Nanobody design against a Bacteroidota/Chlorobiota acylphosphatase

Target, an acylphosphatase from the Bacteroidota/Chlorobiota group: MKKNNMMREWVTRHIIVRGRVQGVGFRVFVRDVAVAFDIRGWVKNNPDGSLELVAHGIKENFQSFVEQIEIGPPSSRVDQVEVQTSEIDTSDSMFRIIA

Starting nanobody, numbered sequentially along the chain: QVQLQESGGGLVQAGGSLRLSCAVSGITFSEYNFYWYRQAPGKQRELVAIILVNGKAGYADSAKGRFTISRDNTKNTVYLQMDNLKPEDTAVYYCNAKRGVDEYWGQGTQVTVSS

This is the structural model for those sequences.
Amino acid sequence: MKKNNMMREWVTRHIIVRGRVQGVGFRVFVRDVAVAFDIRGWVKNNPDGSLELVAHGIKENFQSFVEQIEIGPPSSRVDQVEVQTSEIDTSDSMFRIIA
Amino acid sequence: QVQLQESGGGLVQAGGSLRLSCAVSGITFSEYNFYWYRQAPGKQRELVAIILVNGKAGYADSAKGRFTISRDNTKNTVYLQMDNLKPEDTAVYYCNAKRGVDEYWGQGTQVTVSS
Repeated sequence: MKKNNMMREWVTRHIIVRGRVQGVGFRVFVRDVAVAFDIRGWVKNNPDGSLELVAHGIKENFQSFVEQIEIGPPSSRVDQVEVQTSEIDTSDSMFRIIA
Repeated sequence: QVQLQESGGGLVQAGGSLRLSCAVSGITFSEYNFYWYRQAPGKQRELVAIILVNGKAGYADSAKGRFTISRDNTKNTVYLQMDNLKPEDTAVYYCNAKRGVDEYWGQGTQVTVSS
């Protein structure tokens, strides 16, 4: 049975992750955790070495997702996670790796 | 020395069930998040399920509705109950523990699902 999302608070956030976060399987980790907690959006590597995400989901699940991002996958080191509100996420039905 | 010991794998017919166990020693079990990953031959390792310190669980799409992760802090053991198994569930299943930068892996247990 699908959850009743109309009664739950949804959040959308733009997230920048800094540290040793590229070349360590972070984008795959983010996608897998997002699927596990029903988070929609995308992740990409930035040229400056950071990871950039837009993530959209039910507030409780979003909190769990961010906690996992702060830990990161094996071999990573997460130095900083910047979280900002976002108004631009629209019709994504899944979580994608876009670069 | 930290040890994660998986068990409970084996050969099972499609539609059947298995319960995997991951017995943990050498760490403060209650402080770790636990993960089940699996890897089939020639494929990348994929996340199956997560159980957090507070007991909240999350599941990959391939596992939702069929698999249940749980933890028993009195036995320092993580479980994966796998129901309605399918041939595509055939893989080596690995237990993984994380707390901040601390990370440990088990050696894996083979699950084979025949049609």

All structures and binding effects described here are computed predictions rather than measurements.

Trial 1 is L52P+G58R, and its predicted outcome against the starting design is a large loss. Both positions lie in the binder's CDR2, where L52 grazes target F37, S64, E67 and Q68, and G58 grazes target A36 and F37. The variant has no reliable binding pose. Proline may distort the loop or arginine may crowd the surface, but the pair does not separate these possibilities.

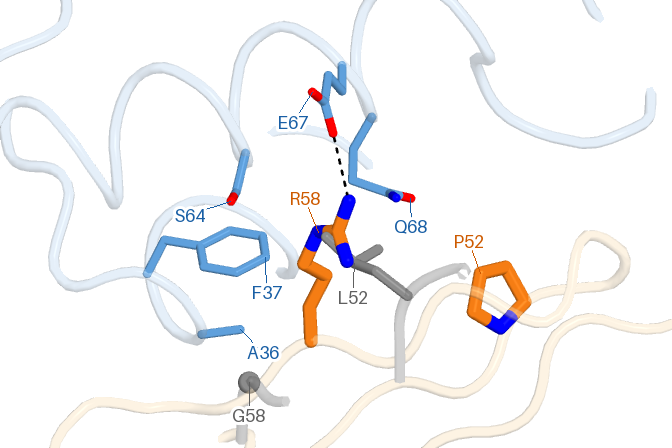
L52P+G58R near target A36, F37, S64, E67 and Q68, with old side chains in gray, new ones in orange and target residues in blue. Throughout, dashed lines are the polar contacts of just the one model drawn; the discussion ignores those that don't recur across predictions.

In trial 2, Y35L+K98R seems, in the model, to disfavor complex formation relative to the incumbent. Y35 in CDR1 packs against target Q68 and hydrogen-bonds to it, whereas leucine makes no lasting contact. In CDR3, position 98 moves from target I71 to F29. The binder's I50 and W105 also lose their packing on target V33 and P74, respectively.

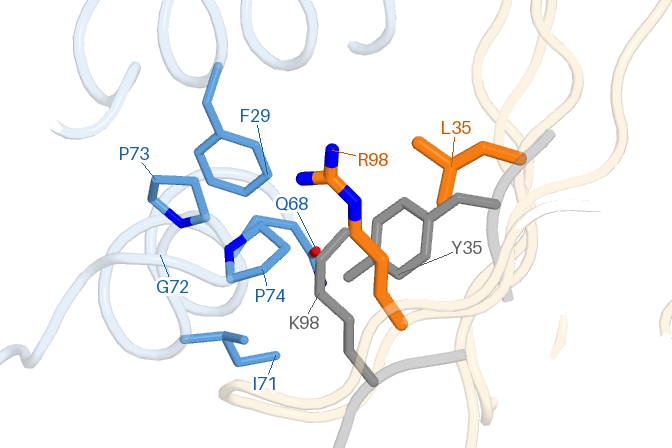
Y35L+K98R with target F29, Q68, I71 and P74.

Trial 3 makes L52R alone, and the binder is expected to bind much less strongly. The leucine's light contacts give way to a complex that cannot be placed with confidence. A long, charged side chain appears hard to accommodate in this background, though there are no new contacts to show why.

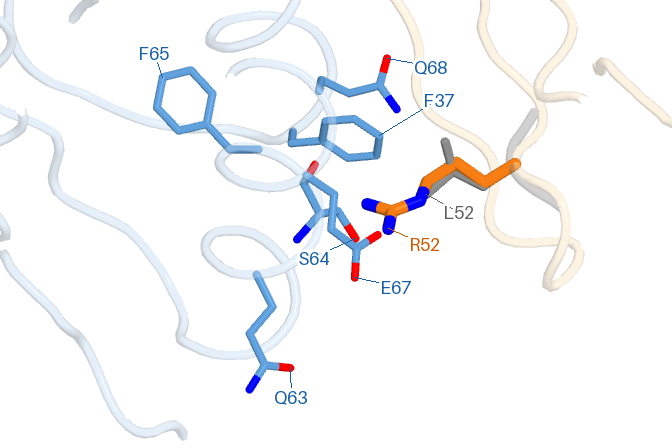
L52R laid onto the incumbent's pose, near target F37, S64, E67 and Q68.

What Y59L+E103W does in trial 4 is leave predicted binding about as it was. Position 59 in CDR2 brushes target V35 and A36 with either side chain. In CDR3, tryptophan extends the glutamate's packing on target P74 to include P73. Aromatic rings often stack well on proline, but the pair brings no net benefit and is not kept.

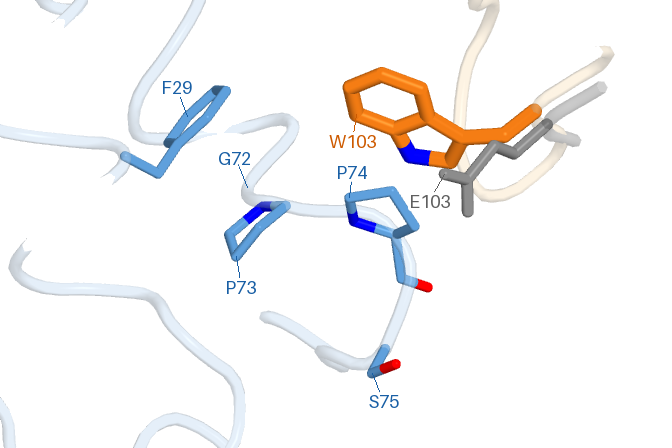
E103W beside target P73 and P74.

In trial 5, Y35S+Y59F is predicted to leave the binder far less able to bind. No dependable pose emerges. Serine keeps a hydroxyl but is probably too short to replace the packing and hydrogen bond of Y35 at target Q68. Y59F may also contribute, although Y59 only skims the target.

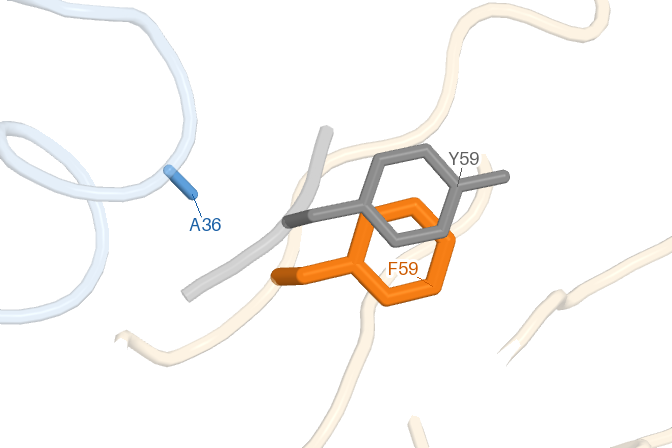
Y59F beside target A36.

In trial 6, the modelled interaction of the I50L variant loses strength against the incumbent. I50 in CDR2 packs on target V33, and with leucine the pose becomes uncertain. The two residues are equal in size and both hydrophobic, so the branched shape of isoleucine probably matters here.

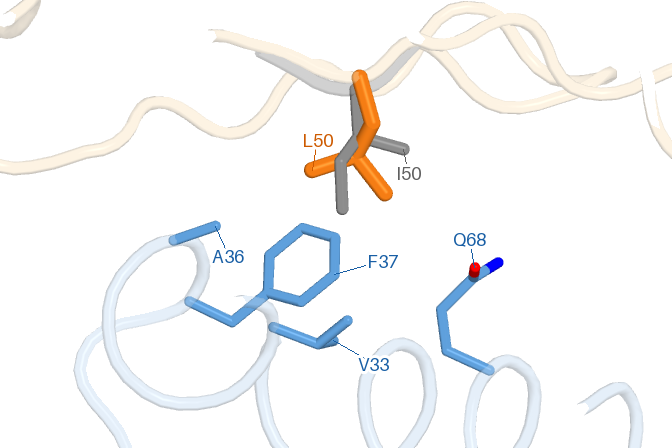
I50L among target V33, A36 and F37.

For G100R in trial 7, the computed outcome is a large gain. The CDR3 glycine hardly reaches target I71, whereas arginine packs against target E70 and forms a salt bridge with it. A long, positive side chain plausibly helps by reaching an acidic residue that glycine cannot engage. This variant becomes the incumbent.

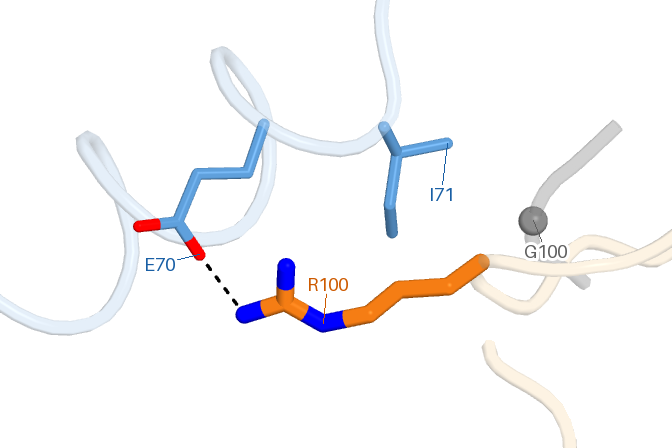
G100R with target E70 and I71.

Trial 8, Y35F+Y59F, appears to disfavor the predicted complex. Without its hydroxyl, position 35 loses the hydrogen bond to target Q68 and only grazes that residue and F29. The binder's R100 also stops packing on target E70. Position 59 keeps the same faint contacts, so the missing hydroxyl at 35 is the likelier cause.

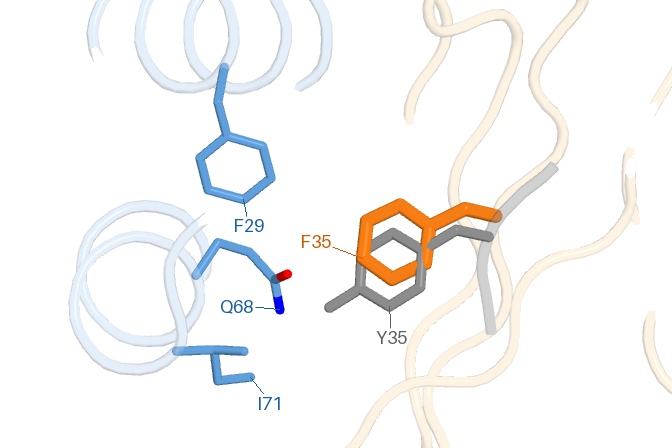
Y35F with target F29, Q68 and I71.

With K56H+K98R in trial 9, the binder is expected to bind more strongly. K56 in CDR2 packs on target F37, N61 and S64 and hydrogen-bonds to N61. Histidine packs on F37, E60 and N61 and hydrogen-bonds to both N61 and S64, perhaps because its ring offers two polar nitrogens. The binder's R98 packs on target I71 as the lysine does, while R100 gives up its packing on target E70. Neither mutation is tested alone, and both pass into the new incumbent.

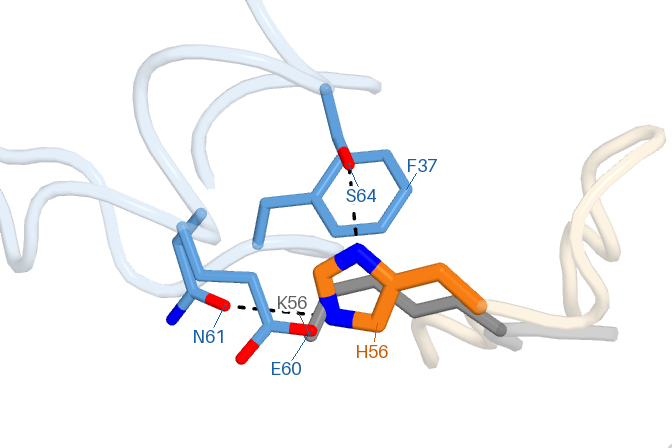
K56H with target F37, E60, N61 and S64.

Trial 10 combines F34M+L52R+E103D, and what this does is sharply reduce predicted binding. In the incumbent, F34 in CDR1 has no stable target contact, L52 packs on target F37 and S64, and E103 packs on target P74. The variant yields no trustworthy pose. This echoes trial 3, but the loss cannot be assigned to one mutation.

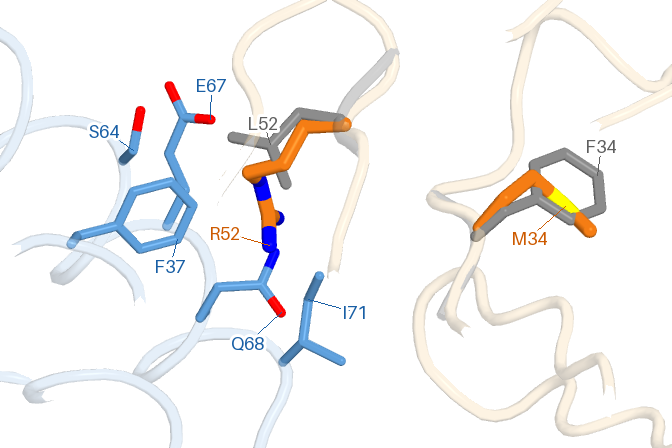
L52R and F34M laid onto the incumbent's pose, near target F37, S64, E67 and Q68.

In trial 11, Y59L+R98L is thought, from the model, to leave the binder less able to bind. Position 59 keeps the backbone-to-backbone hydrogen bond that it makes with target A36 in the incumbent, and position 98 still packs on target I71. The contacts therefore do not explain the loss. Y59L is tolerated alongside E103W in trial 4, which tentatively points to the removal of arginine.

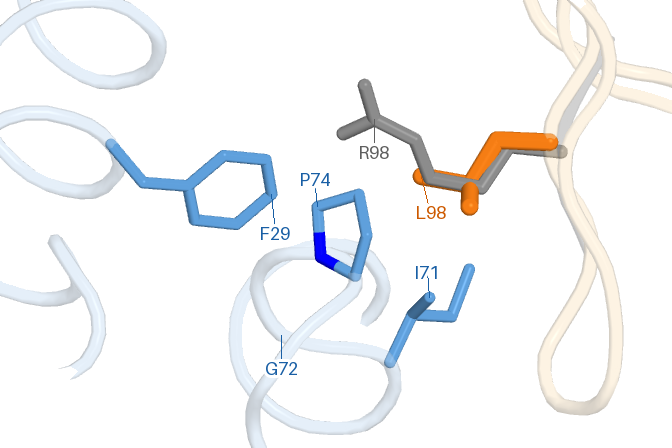
R98L near target F29, I71, G72 and P74.

In trial 12, the Y35G variant's interaction loses a great deal of predicted strength. Glycine offers neither packing nor a side-chain hydrogen bond to target Q68, and the binder's I50 loses its hold on target V33. This single mutation isolates the importance of Y35 and suggests that it also steadies neighboring contacts.

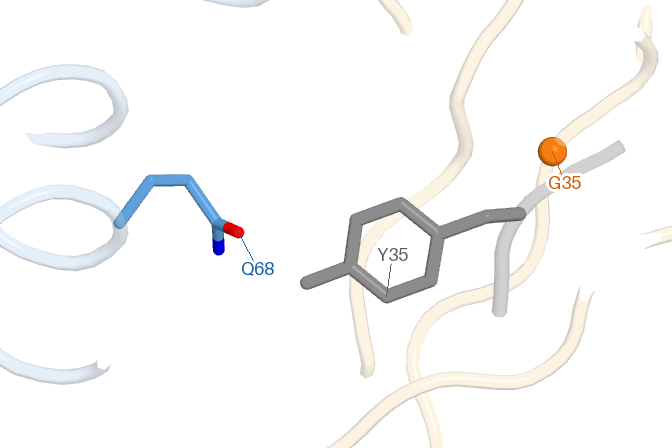
Y35G opposite target Q68.

Trial 13 is Y59I, whose computed outcome against the incumbent is a large loss. The backbone hydrogen bond to target A36 survives, and the binder's R98 even adds packing on target P74, so the contacts leave the drop unexplained. One possibility is that a side chain branched next to the backbone fits poorly within the nanobody here.

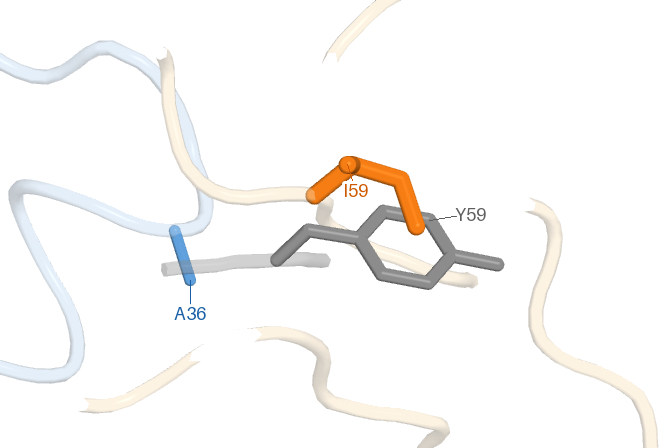
Y59I next to target A36.

In trial 14, F34M+L52R+V101G seems to leave modelled complex formation essentially unaffected. Positions 34 and 101, the latter in CDR3, make no steady target contact before or after. R52 gives up the leucine's packing on target F37 but packs on S64 and E67, with a hydrogen bond to the first and a salt bridge to the second. The binder's N33 gains a hydrogen bond to target E67, and R100 gains packing on target I71.

Arginine can thus fit at 52 in some settings. This variant differs from that of trial 10 only in carrying V101G instead of E103D, which suggests that CDR3 influences the fit. The incumbent stays.

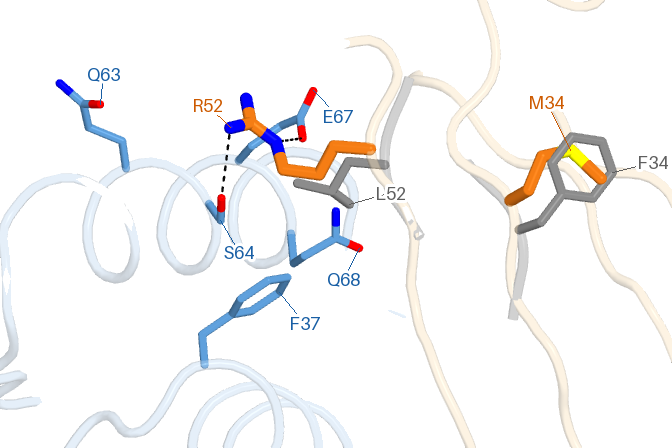
L52R and F34M with target F37, S64, E67 and Q68.

With L52T+V101G+E103D in trial 15, the binder is predicted to bind more strongly. The smaller threonine only brushes target F37, S64 and Q68, G101 makes no steady contact, and D103 retains the packing on target P74. The binder's R100 exchanges its salt bridge with target E70 for a hydrogen bond to the backbone of target V78. Glycine may let CDR3 settle differently, but no single mutation can be credited. All three are carried forward.

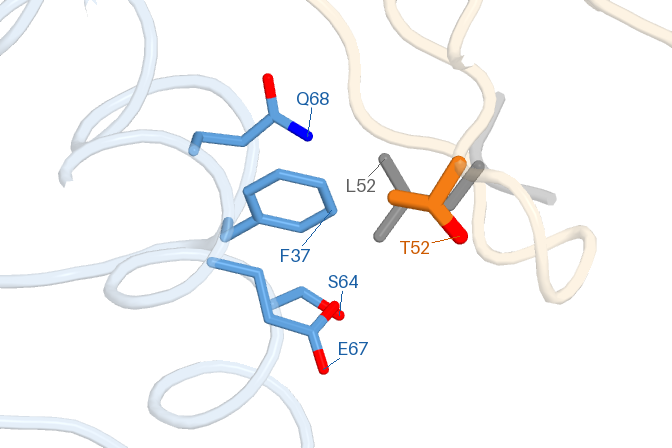
L52T near target F37, S64, E67 and Q68.

What Y35S+T52L+R98D does in trial 16 is greatly reduce expected binding. S35 loses contact with target Q68, and the binder's I50 shifts from target V33 to Q68. In the incumbent, R98 packs on target I71 and P74 and hydrogen-bonds to the G72 backbone. Aspartate, shorter and unable to donate that bond, merely grazes I71 and G72. L52 regains its packing on target F37 and S64, which apparently cannot offset these losses.

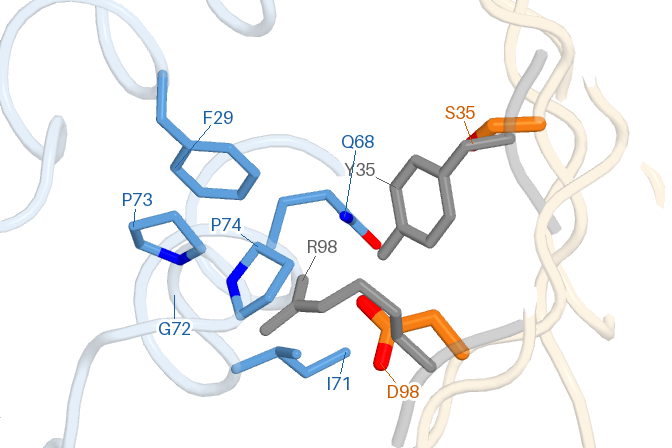
R98D and Y35S with target Q68, I71, G72 and P74.

The best design overall comes from trial 15 and carries L52T+K56H+K98R+G100R+V101G+E103D. It is predicted to bind far better than the starting nanobody, with a confidently modelled interface.

Final sequence: QVQLQESGGGLVQAGGSLRLSCAVSGITFSEYNFYWYRQAPGKQRELVAIITVNGHAGYADSAKGRFTISRDNTKNTVYLQMDNLKPEDTAVYYCNARRRGDDYWGQGTQVTVSS

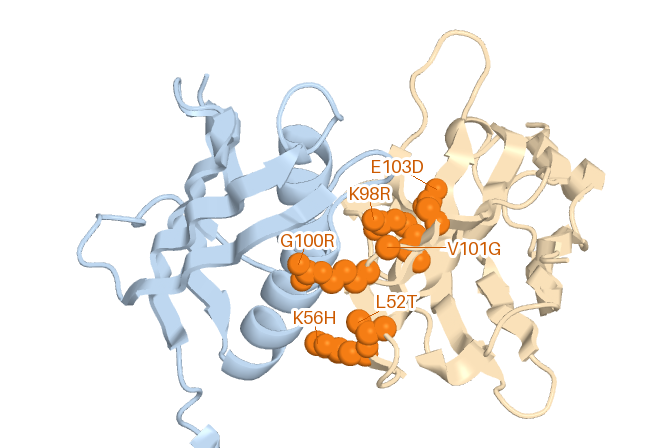
The final complex, with the target in pale blue, the binder in pale orange and side chains that differ from the start as orange spheres.

Against this target, the predictions favor a tyrosine at binder position 35, supplying both a ring and a hydroxyl to target Q68, and an isoleucine at 50, packing on target V33, A36 and F37. Histidine at 56 offers a hydrogen bond to target S64, and Y59 meets target A36 backbone to backbone. Two framework residues that no trial alters complete this side: L47 packs on target D32, and K64 bonds to target D38 and the V35 backbone.

In CDR3, the predictions favor long, hydrogen-bond-donating arginines, with R98 along target I71, G72 and P74, and R100 reaching either target E70 or the V78 backbone. G100R is the clearest single gain. Position 103 packs on target P74 as glutamate, aspartate or tryptophan. Threonine at 52 and glycine at 101 are supported only in combination with D103.

The predictions argue against replacing Y35, since every variant that does so loses, and against leucine at 50 and isoleucine at 59. Leucine or aspartate at 98 and the L52P+G58R pair appear only in losing variants, and arginine at 52 breaks even at best.